A lone histidine, flanked by aliphatic side chains and arginines, sat in the middle of a mostly helical site on the target, an N-acetyltransferase from Lactobacillaceae. A 93-residue minibinder was varied against this site, and each design was compared with the best one so far, called the baseline. All structures and binding outcomes described here were computed, not measured.

Target sequence: MFTYQINHDVSLAIPNPRRDAEPLFNLINNNRDWYKQWLPWVDYIKSVTGEIIYLHRCLVDFANERSLNAIIMDKGKIAGMISFNGFRQLDHSADIGYWLGLPYQHHGIATNATHGLCQLGFNDYNLNKVIINASVDNHASNEVAKRCSFHLDGRLRANELLNGIYHDENRWSLLKAEFK

Starting binder sequence: MSDEERLEELLRRYEAGELTASELAREILSSNPRLREKFLRHEDEYVRELARKALSDPESLSKGEVIAILFLAGFEVEVDEAVVAVAAAIDNS

In the starting model, Phe71, Leu72 and Phe75 of the binder's helix 5 lay against the surface around target Ile53 and His56. From helix 6, Asp80 paired with target Arg18, Val84 covered target Leu59 and Val60, and Asp91 paired with target Arg57 and Arg66.

## Design 1: positions 44, 88 and 92

The swaps were glutamate in place of Asp44, glutamate in place of Ala88 and alanine in place of Asn92; predicted binding was essentially unchanged relative to the baseline. In its loop, the longer Glu44 kept a hydrogen bond to target Ser47 and added one to Thr49. On helix 6, Glu88 leaned on target Val60, while Ala92 gave up hydrogen bonds to target Asn64 and Arg66. Binder Tyr46 also left target Ile53. Gains and losses may have cancelled, and the starting binder remained the baseline.

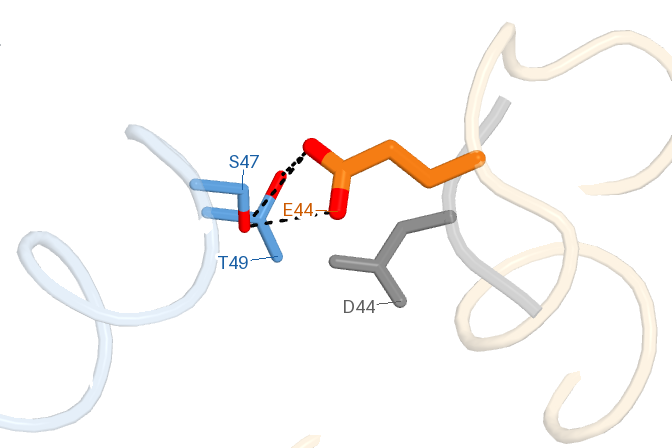
Glutamate in place of Asp44 beside target Ser47 and Thr49, with the old side chain gray, the new one orange and target residues blue. Only one of the repeated predictions is pictured each time, with dashes for its possible hydrogen bonds; only those that persist from model to model count as bonds in the text.

## Design 2: positions 75, 80 and 91

Relative to the baseline, alanine in place of Phe75, threonine in place of Asp80 and glutamine in place of Asp91 greatly weakened the predicted association. No reliable pose emerged. Phe75 had nestled among target Pro17, Arg18, Ile52 and His56, and both aspartates had formed salt bridges, so the binder probably lost several anchors at once.

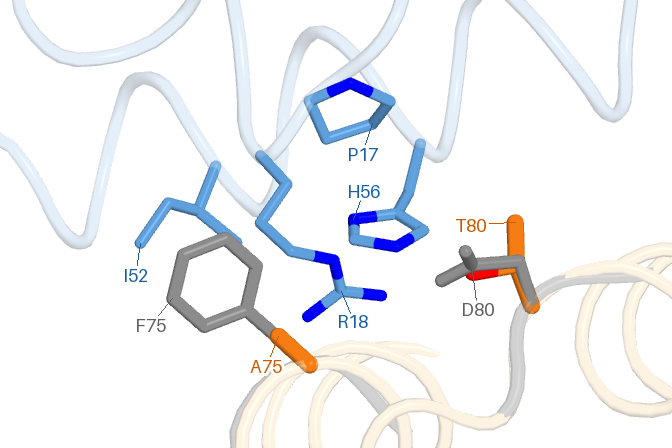
Alanine in place of Phe75 and threonine in place of Asp80, overlaid on the earlier pose near target Pro17, Arg18, Ile52 and His56.

## Design 3: positions 78 and 89

Once aspartate stood in place of Glu78 and lysine in place of Ala89, the modelled interaction was strengthened. Loop residue Glu78 had only rested against target Arg18, whereas the shorter Asp78 also formed a salt bridge with it. Binder Asp80 gained a hydrogen bond to target His56. Lys89, on helix 6, made no lasting contact, so better charge pairing was the likelier explanation. Both swaps entered the baseline.

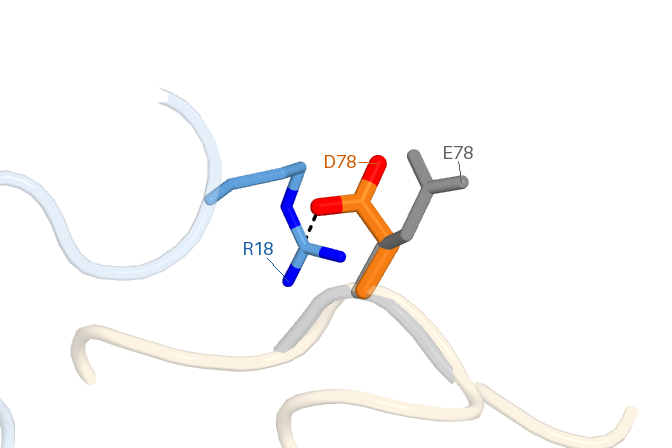
Aspartate in place of Glu78 beside target Arg18.

## Design 4: positions 71 and 78

With methionine in place of Phe71 and asparagine in place of Asp78, the computed association seemed to deteriorate. The phenyl ring had spanned target Ile53, His56, Arg57 and Val60, but methionine reached only His56 and Val60. Neutral Asn78 traded the salt bridge to target Arg18 for a hydrogen bond. Either loss could have outweighed the backbone hydrogen bonds gained elsewhere.

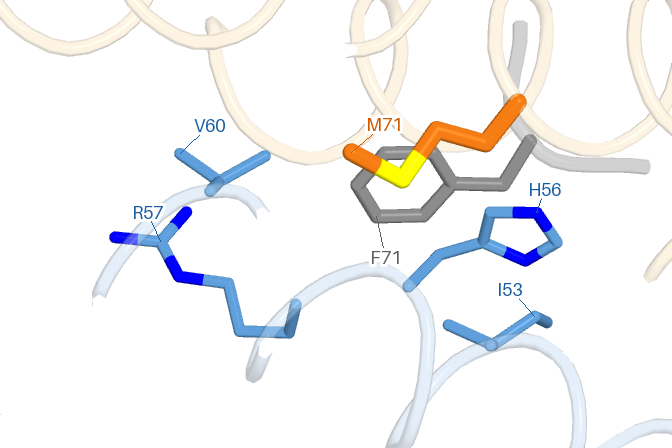
Methionine in place of Phe71 near target Ile53, His56, Arg57 and Val60.

## Design 5: positions 71 and 79

When tyrosine was put in place of Phe71 and alanine in place of Val79, binding was expected to weaken sharply. The binder could not be placed with confidence. Loop residue Val79 had only grazed target Arg18. Tyrosine's hydroxyl may have been hard to accommodate where the ring had packed, although a structural role for the valine remained possible.

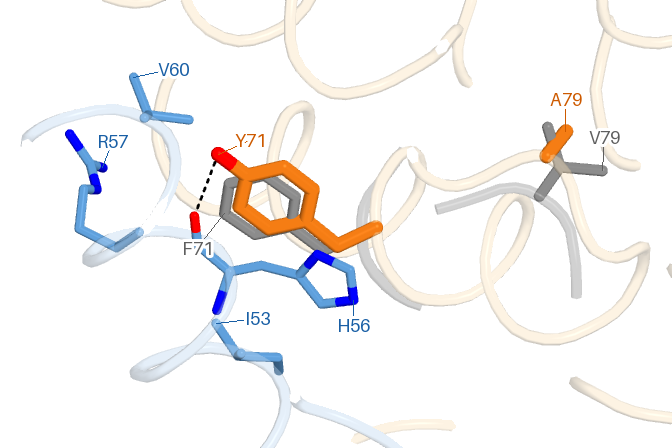
Tyrosine in place of Phe71 and alanine in place of Val79, with target Ile53, His56, Arg57 and Val60.

## Design 6: positions 46 and 91

The swaps were valine in place of Tyr46 and glutamine in place of Asp91; predicted binding was much weaker than the baseline's. Val46, on helix 4, no longer reached target Ile53. Gln91 lost the salt bridges to target Arg57 and Arg66, and neighboring Asn92 lost its hydrogen bonds. Because Design 1 had shed the Tyr46 and Asn92 contacts without net cost, the missing charge was the stronger suspect.

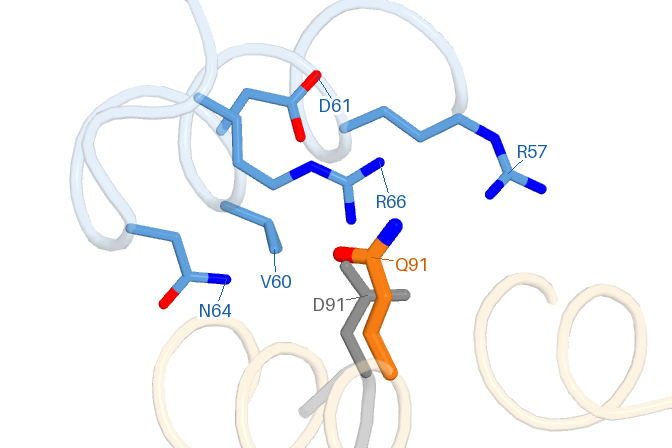
Glutamine in place of Asp91 near target Arg57, Val60, Asp61, Asn64 and Arg66.

## Design 7: positions 46 and 88

Relative to the baseline, asparagine in place of Tyr46 and glutamine in place of Ala88 weakened the predicted association. Gln88 packed against target Asn64 and hydrogen-bonded to it, where alanine had hardly made contact. However, the small, polar Asn46 left target Ile53, and binder Asn92 lost its bond to target Arg66. The new contact apparently did not repay these losses.

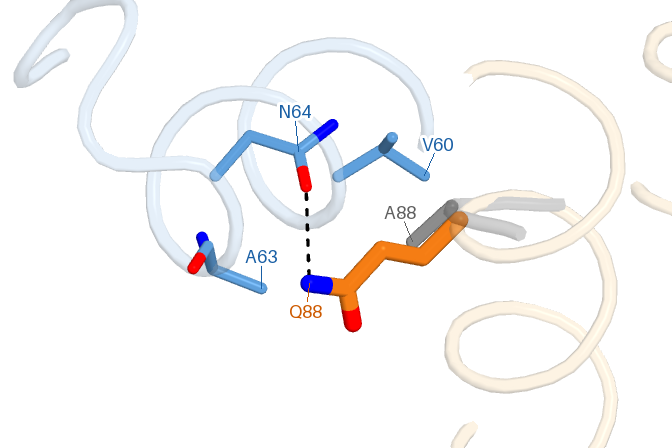
Glutamine in place of Ala88 near target Val60, Ala63 and Asn64.

## Design 8: positions 71 and 92

Once leucine stood in place of Phe71 and valine in place of Asn92, the modelled interaction was severely undermined. Like methionine, leucine retained target His56 and Val60 but missed Ile53 and Arg57, suggesting that hydrophobicity could not replace a broad, flat ring. Valine's side chain could not hydrogen-bond to target Asn64 or Arg66, and binder Asp91 also lost its salt bridge to target Arg57.

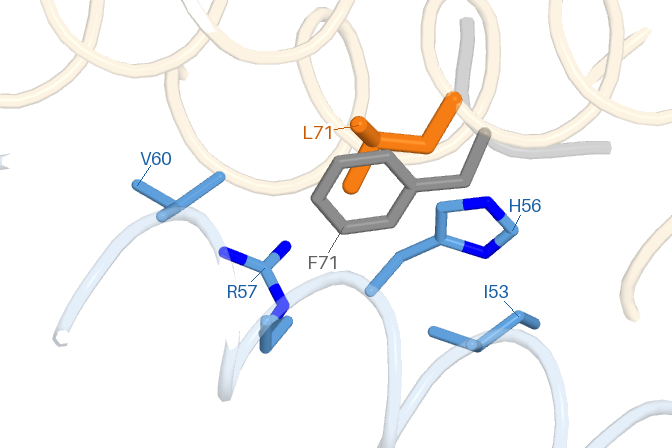
Leucine in place of Phe71 near target Ile53, His56, Arg57 and Val60.

## Design 9: positions 71, 84 and 91

With tryptophan in place of Phe71, leucine in place of Val84 and serine in place of Asp91, the computed association seemed to deteriorate greatly. The model gave no trustworthy arrangement. All three original residues had touched target Val60. Enlarging two may have crowded that surface, while serine removed the charge facing target Arg57 and Arg66.

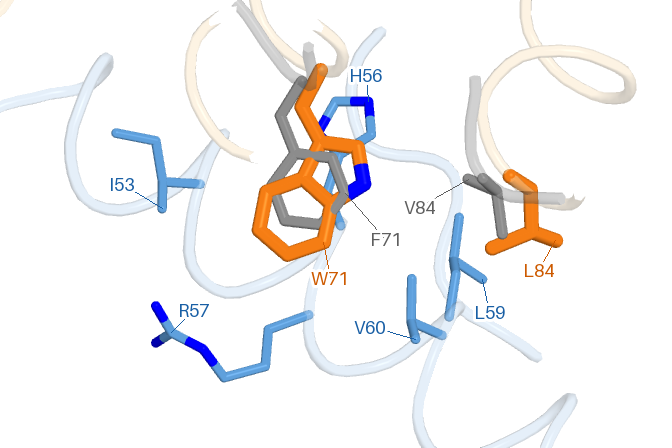
Tryptophan in place of Phe71 and leucine in place of Val84 near target Ile53, His56, Arg57, Leu59 and Val60.

## Design 10: positions 46, 67 and 72

When phenylalanine was put in place of Tyr46, valine in place of Ile67 and alanine in place of Leu72, binding was expected to weaken markedly. The pose became uncertain. Tyr46 and Leu72 had both rested on target Ile53, and Ile67, on helix 5, had brushed target Arg57. Trimming all three may have loosened the interface or the binder's own packing.

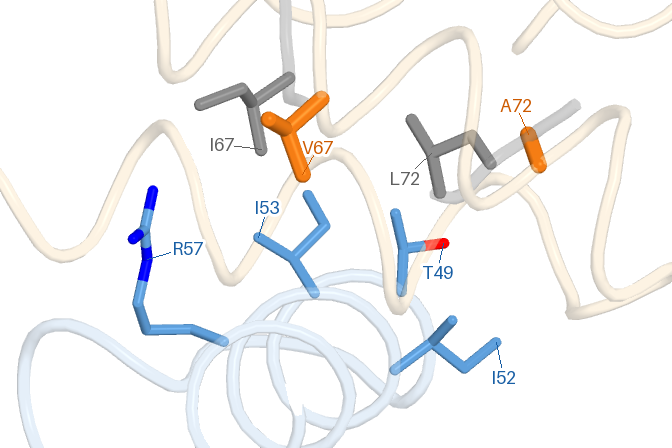
Valine in place of Ile67 and alanine in place of Leu72, overlaid on the earlier pose near target Thr49, Ile52, Ile53 and Arg57.

## Design 11: positions 71 and 88

The swaps were threonine in place of Phe71 and lysine in place of Ala88; predicted binding fell far below the baseline's. No dependable pose was found. Threonine, small and less suited to helices, probably could not cover the ring's patch. Lysine also brought positive charge to a helix that faced target arginines.

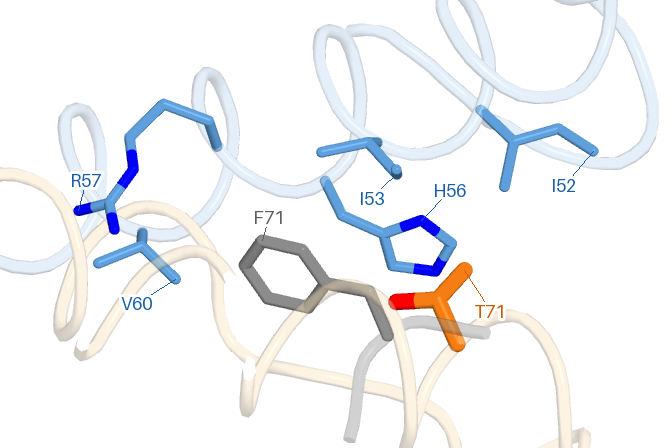
Threonine in place of Phe71, overlaid on the earlier pose near target Ile52, Ile53, His56, Arg57 and Val60.

## Design 12: positions 64 and 68

Relative to the baseline, glutamate in place of Gly64 and proline in place of Ala68 strengthened the predicted association. Both lay in helix 5. Before and after, position 64 made no persistent contact and position 68 only skimmed target Ile53. Binder Tyr46 even lost its packing on that isoleucine. The contacts did not explain the gain, but both swaps were carried forward.

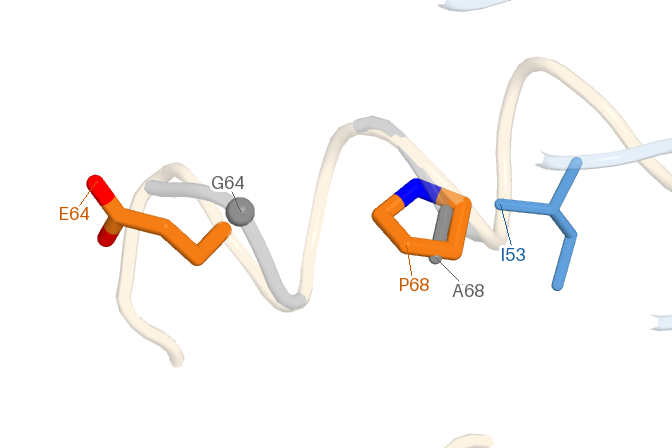
Proline in place of Ala68 and glutamate in place of Gly64, with target Ile53.

## Design 13: positions 38 and 58

Once glutamate stood in place of Lys38 and alanine in place of Pro58, the modelled interaction was badly undermined. Neither Lys38, in helix 3, nor Pro58, in a loop, had held onto the target, yet the binder could no longer be positioned reliably. The contacts offered no explanation, though the charge reversal might have disturbed the binder's fold.

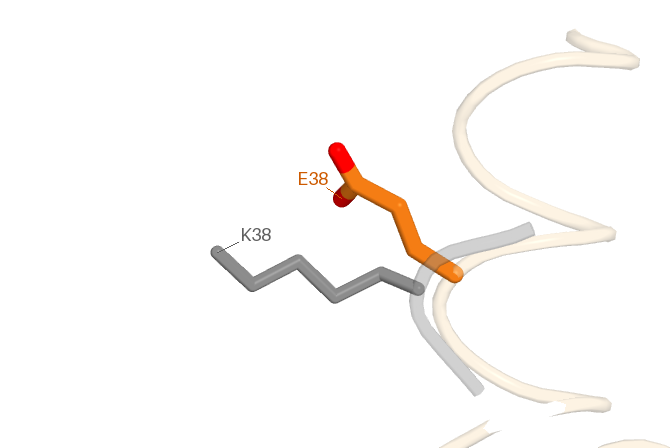
Glutamate in place of Lys38, with no target residue near enough to draw.

## Design 14: positions 68 and 75

With alanine in place of Pro68 and leucine in place of Phe75, the computed association seemed to deteriorate sharply. Leu75 kept target Arg18 and Ile52 but lost His56, which also lost its hydrogen bond with binder Asp80. Ala68 remained marginal, and a new salt bridge from binder Glu64 to target Arg57 did not compensate. Uncovering the histidine was a plausible cause, although removing the proline may also have mattered.

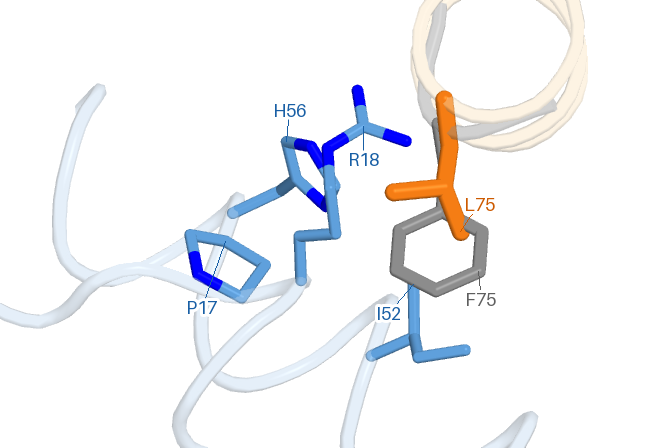
Leucine in place of Phe75 near target Pro17, Arg18, Ile52 and His56.

## Design 15: positions 74 and 80

When serine was put in place of Gly74 and tryptophan in place of Asp80, binding was expected to weaken greatly. On helix 5, Ser74 gained a hydrogen bond to target His56. Trp80 settled on target Leu59, surrendering the aspartate's links to target Arg18 and His56. Extra hydrophobic contact appeared to be a poor exchange for that carboxylate.

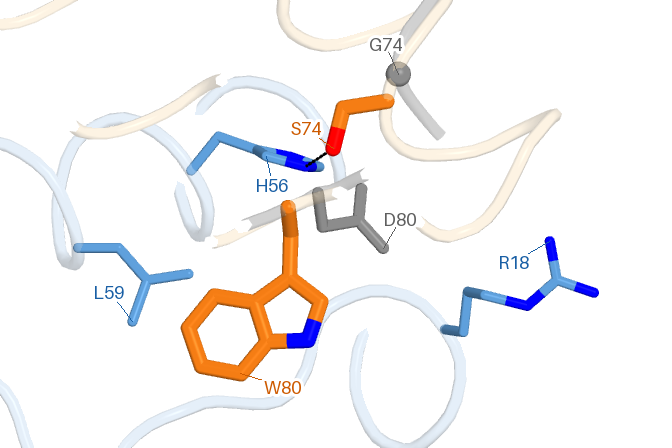
Tryptophan in place of Asp80 and serine in place of Gly74 near target Arg18, His56 and Leu59.

## Design 16: positions 71 and 76

The swaps were tryptophan in place of Phe71 and leucine in place of Glu76; predicted binding was much weakened relative to the baseline. Trp71 retained target Ile53, His56 and Arg57 but missed Val60, while Leu76, on the same helix, merely brushed target Arg18. Binder Asp91 also left target Val60, and Asn92 lost its bond to target Asn64, suggesting that the larger ring had nudged helix 6.

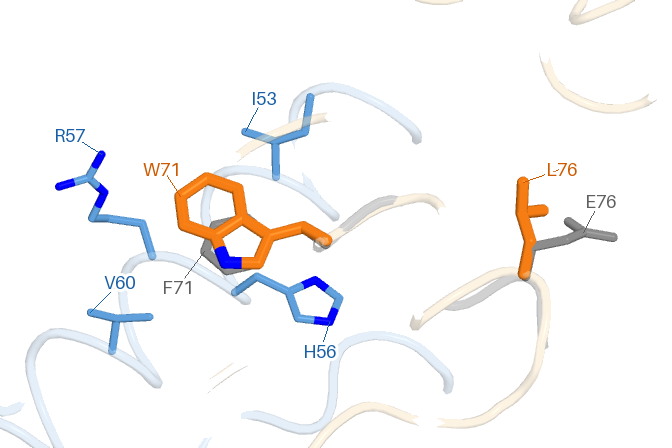
Tryptophan in place of Phe71 and leucine in place of Glu76, with target Ile53, His56, Arg57 and Val60.

## Design 17: positions 46 and 71

Relative to the baseline, arginine in place of Tyr46 and leucine in place of Phe71 greatly weakened the predicted association. No convincing pose remained. Tyr46 had by now been only in glancing contact with target Ile53, so losing the ring at position 71 seemed the likelier cause, consistent with Design 8.

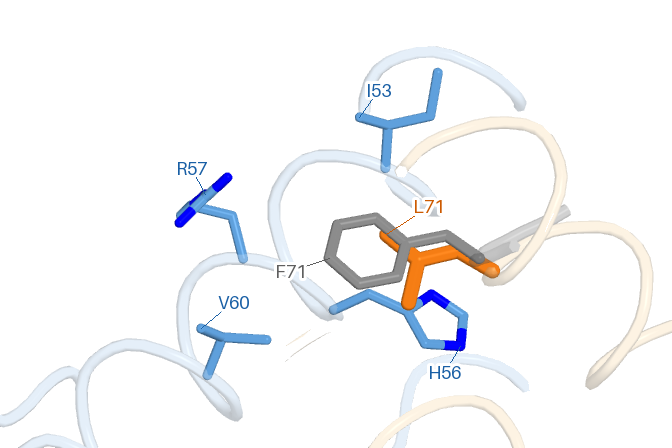
Leucine in place of Phe71, overlaid on the earlier pose near target Ile53, His56, Arg57 and Val60.

## Design 18: positions 8, 58 and 75

Once leucine stood in place of Glu8, alanine in place of Pro58 and tryptophan in place of Phe75, the modelled interaction was strengthened. The larger indole kept target Arg18, Ile52 and His56 and recovered the packing on Pro17 seen at the start. Binder Gly74 gained a backbone hydrogen bond to target Arg18, though Asp80 lost its bond to target His56. Leu8, in helix 1, and Ala58 made no sustained contact, so tryptophan was the likeliest contributor. Ala58's presence here also cast suspicion on Glu38 in Design 13. All three swaps were kept.

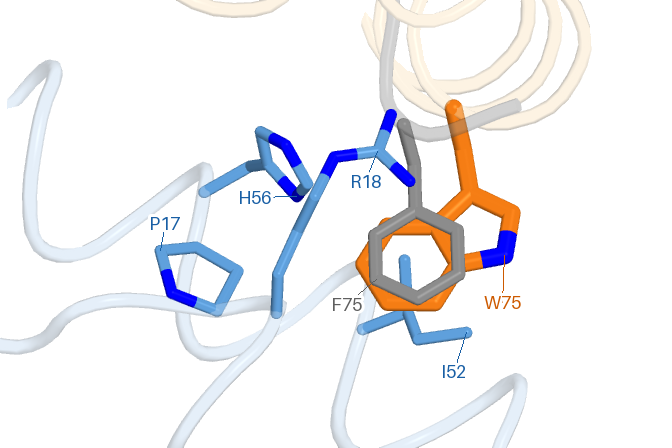
Tryptophan in place of Phe75 near target Pro17, Arg18, Ile52 and His56.

## What the predictions favored

Design 18 was the best overall, with a confidently modelled interface and far better predicted binding than the start. It carried Leu8, Ala58, Glu64, Pro68, Trp75, Asp78 and Lys89.

Final binder sequence: MSDEERLLELLRRYEAGELTASELAREILSSNPRLREKFLRHEDEYVRELARKALSDAESLSKEEVIPILFLAGWEVDVDEAVVAVAAKIDNS

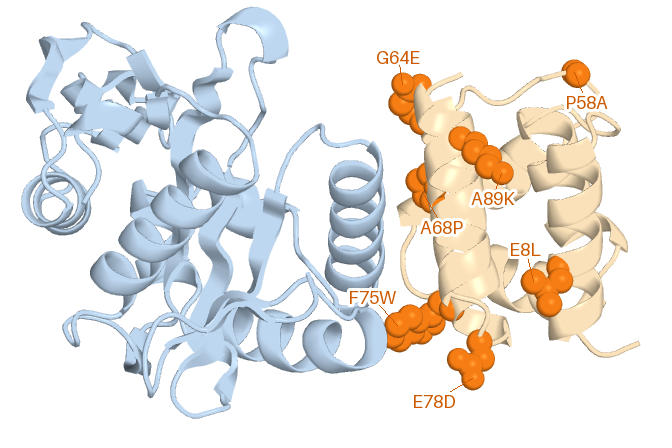
The whole final complex, with the target pale blue, the binder pale orange and side chains that differ from the start as orange spheres.

Because swaps always came in groups, preferences at single positions remained inferences. The predictions favored two aromatic residues on the binder's helix 5, both against target His56. Position 71 was best served by phenylalanine, spanning target Ile53 to Val60, whereas position 75 had room for tryptophan, reaching target Pro17. Binder Leu72 and Val84 completed the hydrophobic center.

Around that center, the predictions favored short acidic side chains facing arginines: binder Asp78 and Asp80 for target Arg18, and binder Asp91 for target Arg57 and Arg66, with Asn92 adding hydrogen bonds alongside. They disfavored designs that neutralized these aspartates, shrank position 75 to an aliphatic residue, or replaced Phe71, even with another aromatic. New contacts at the edges did not make up for such changes.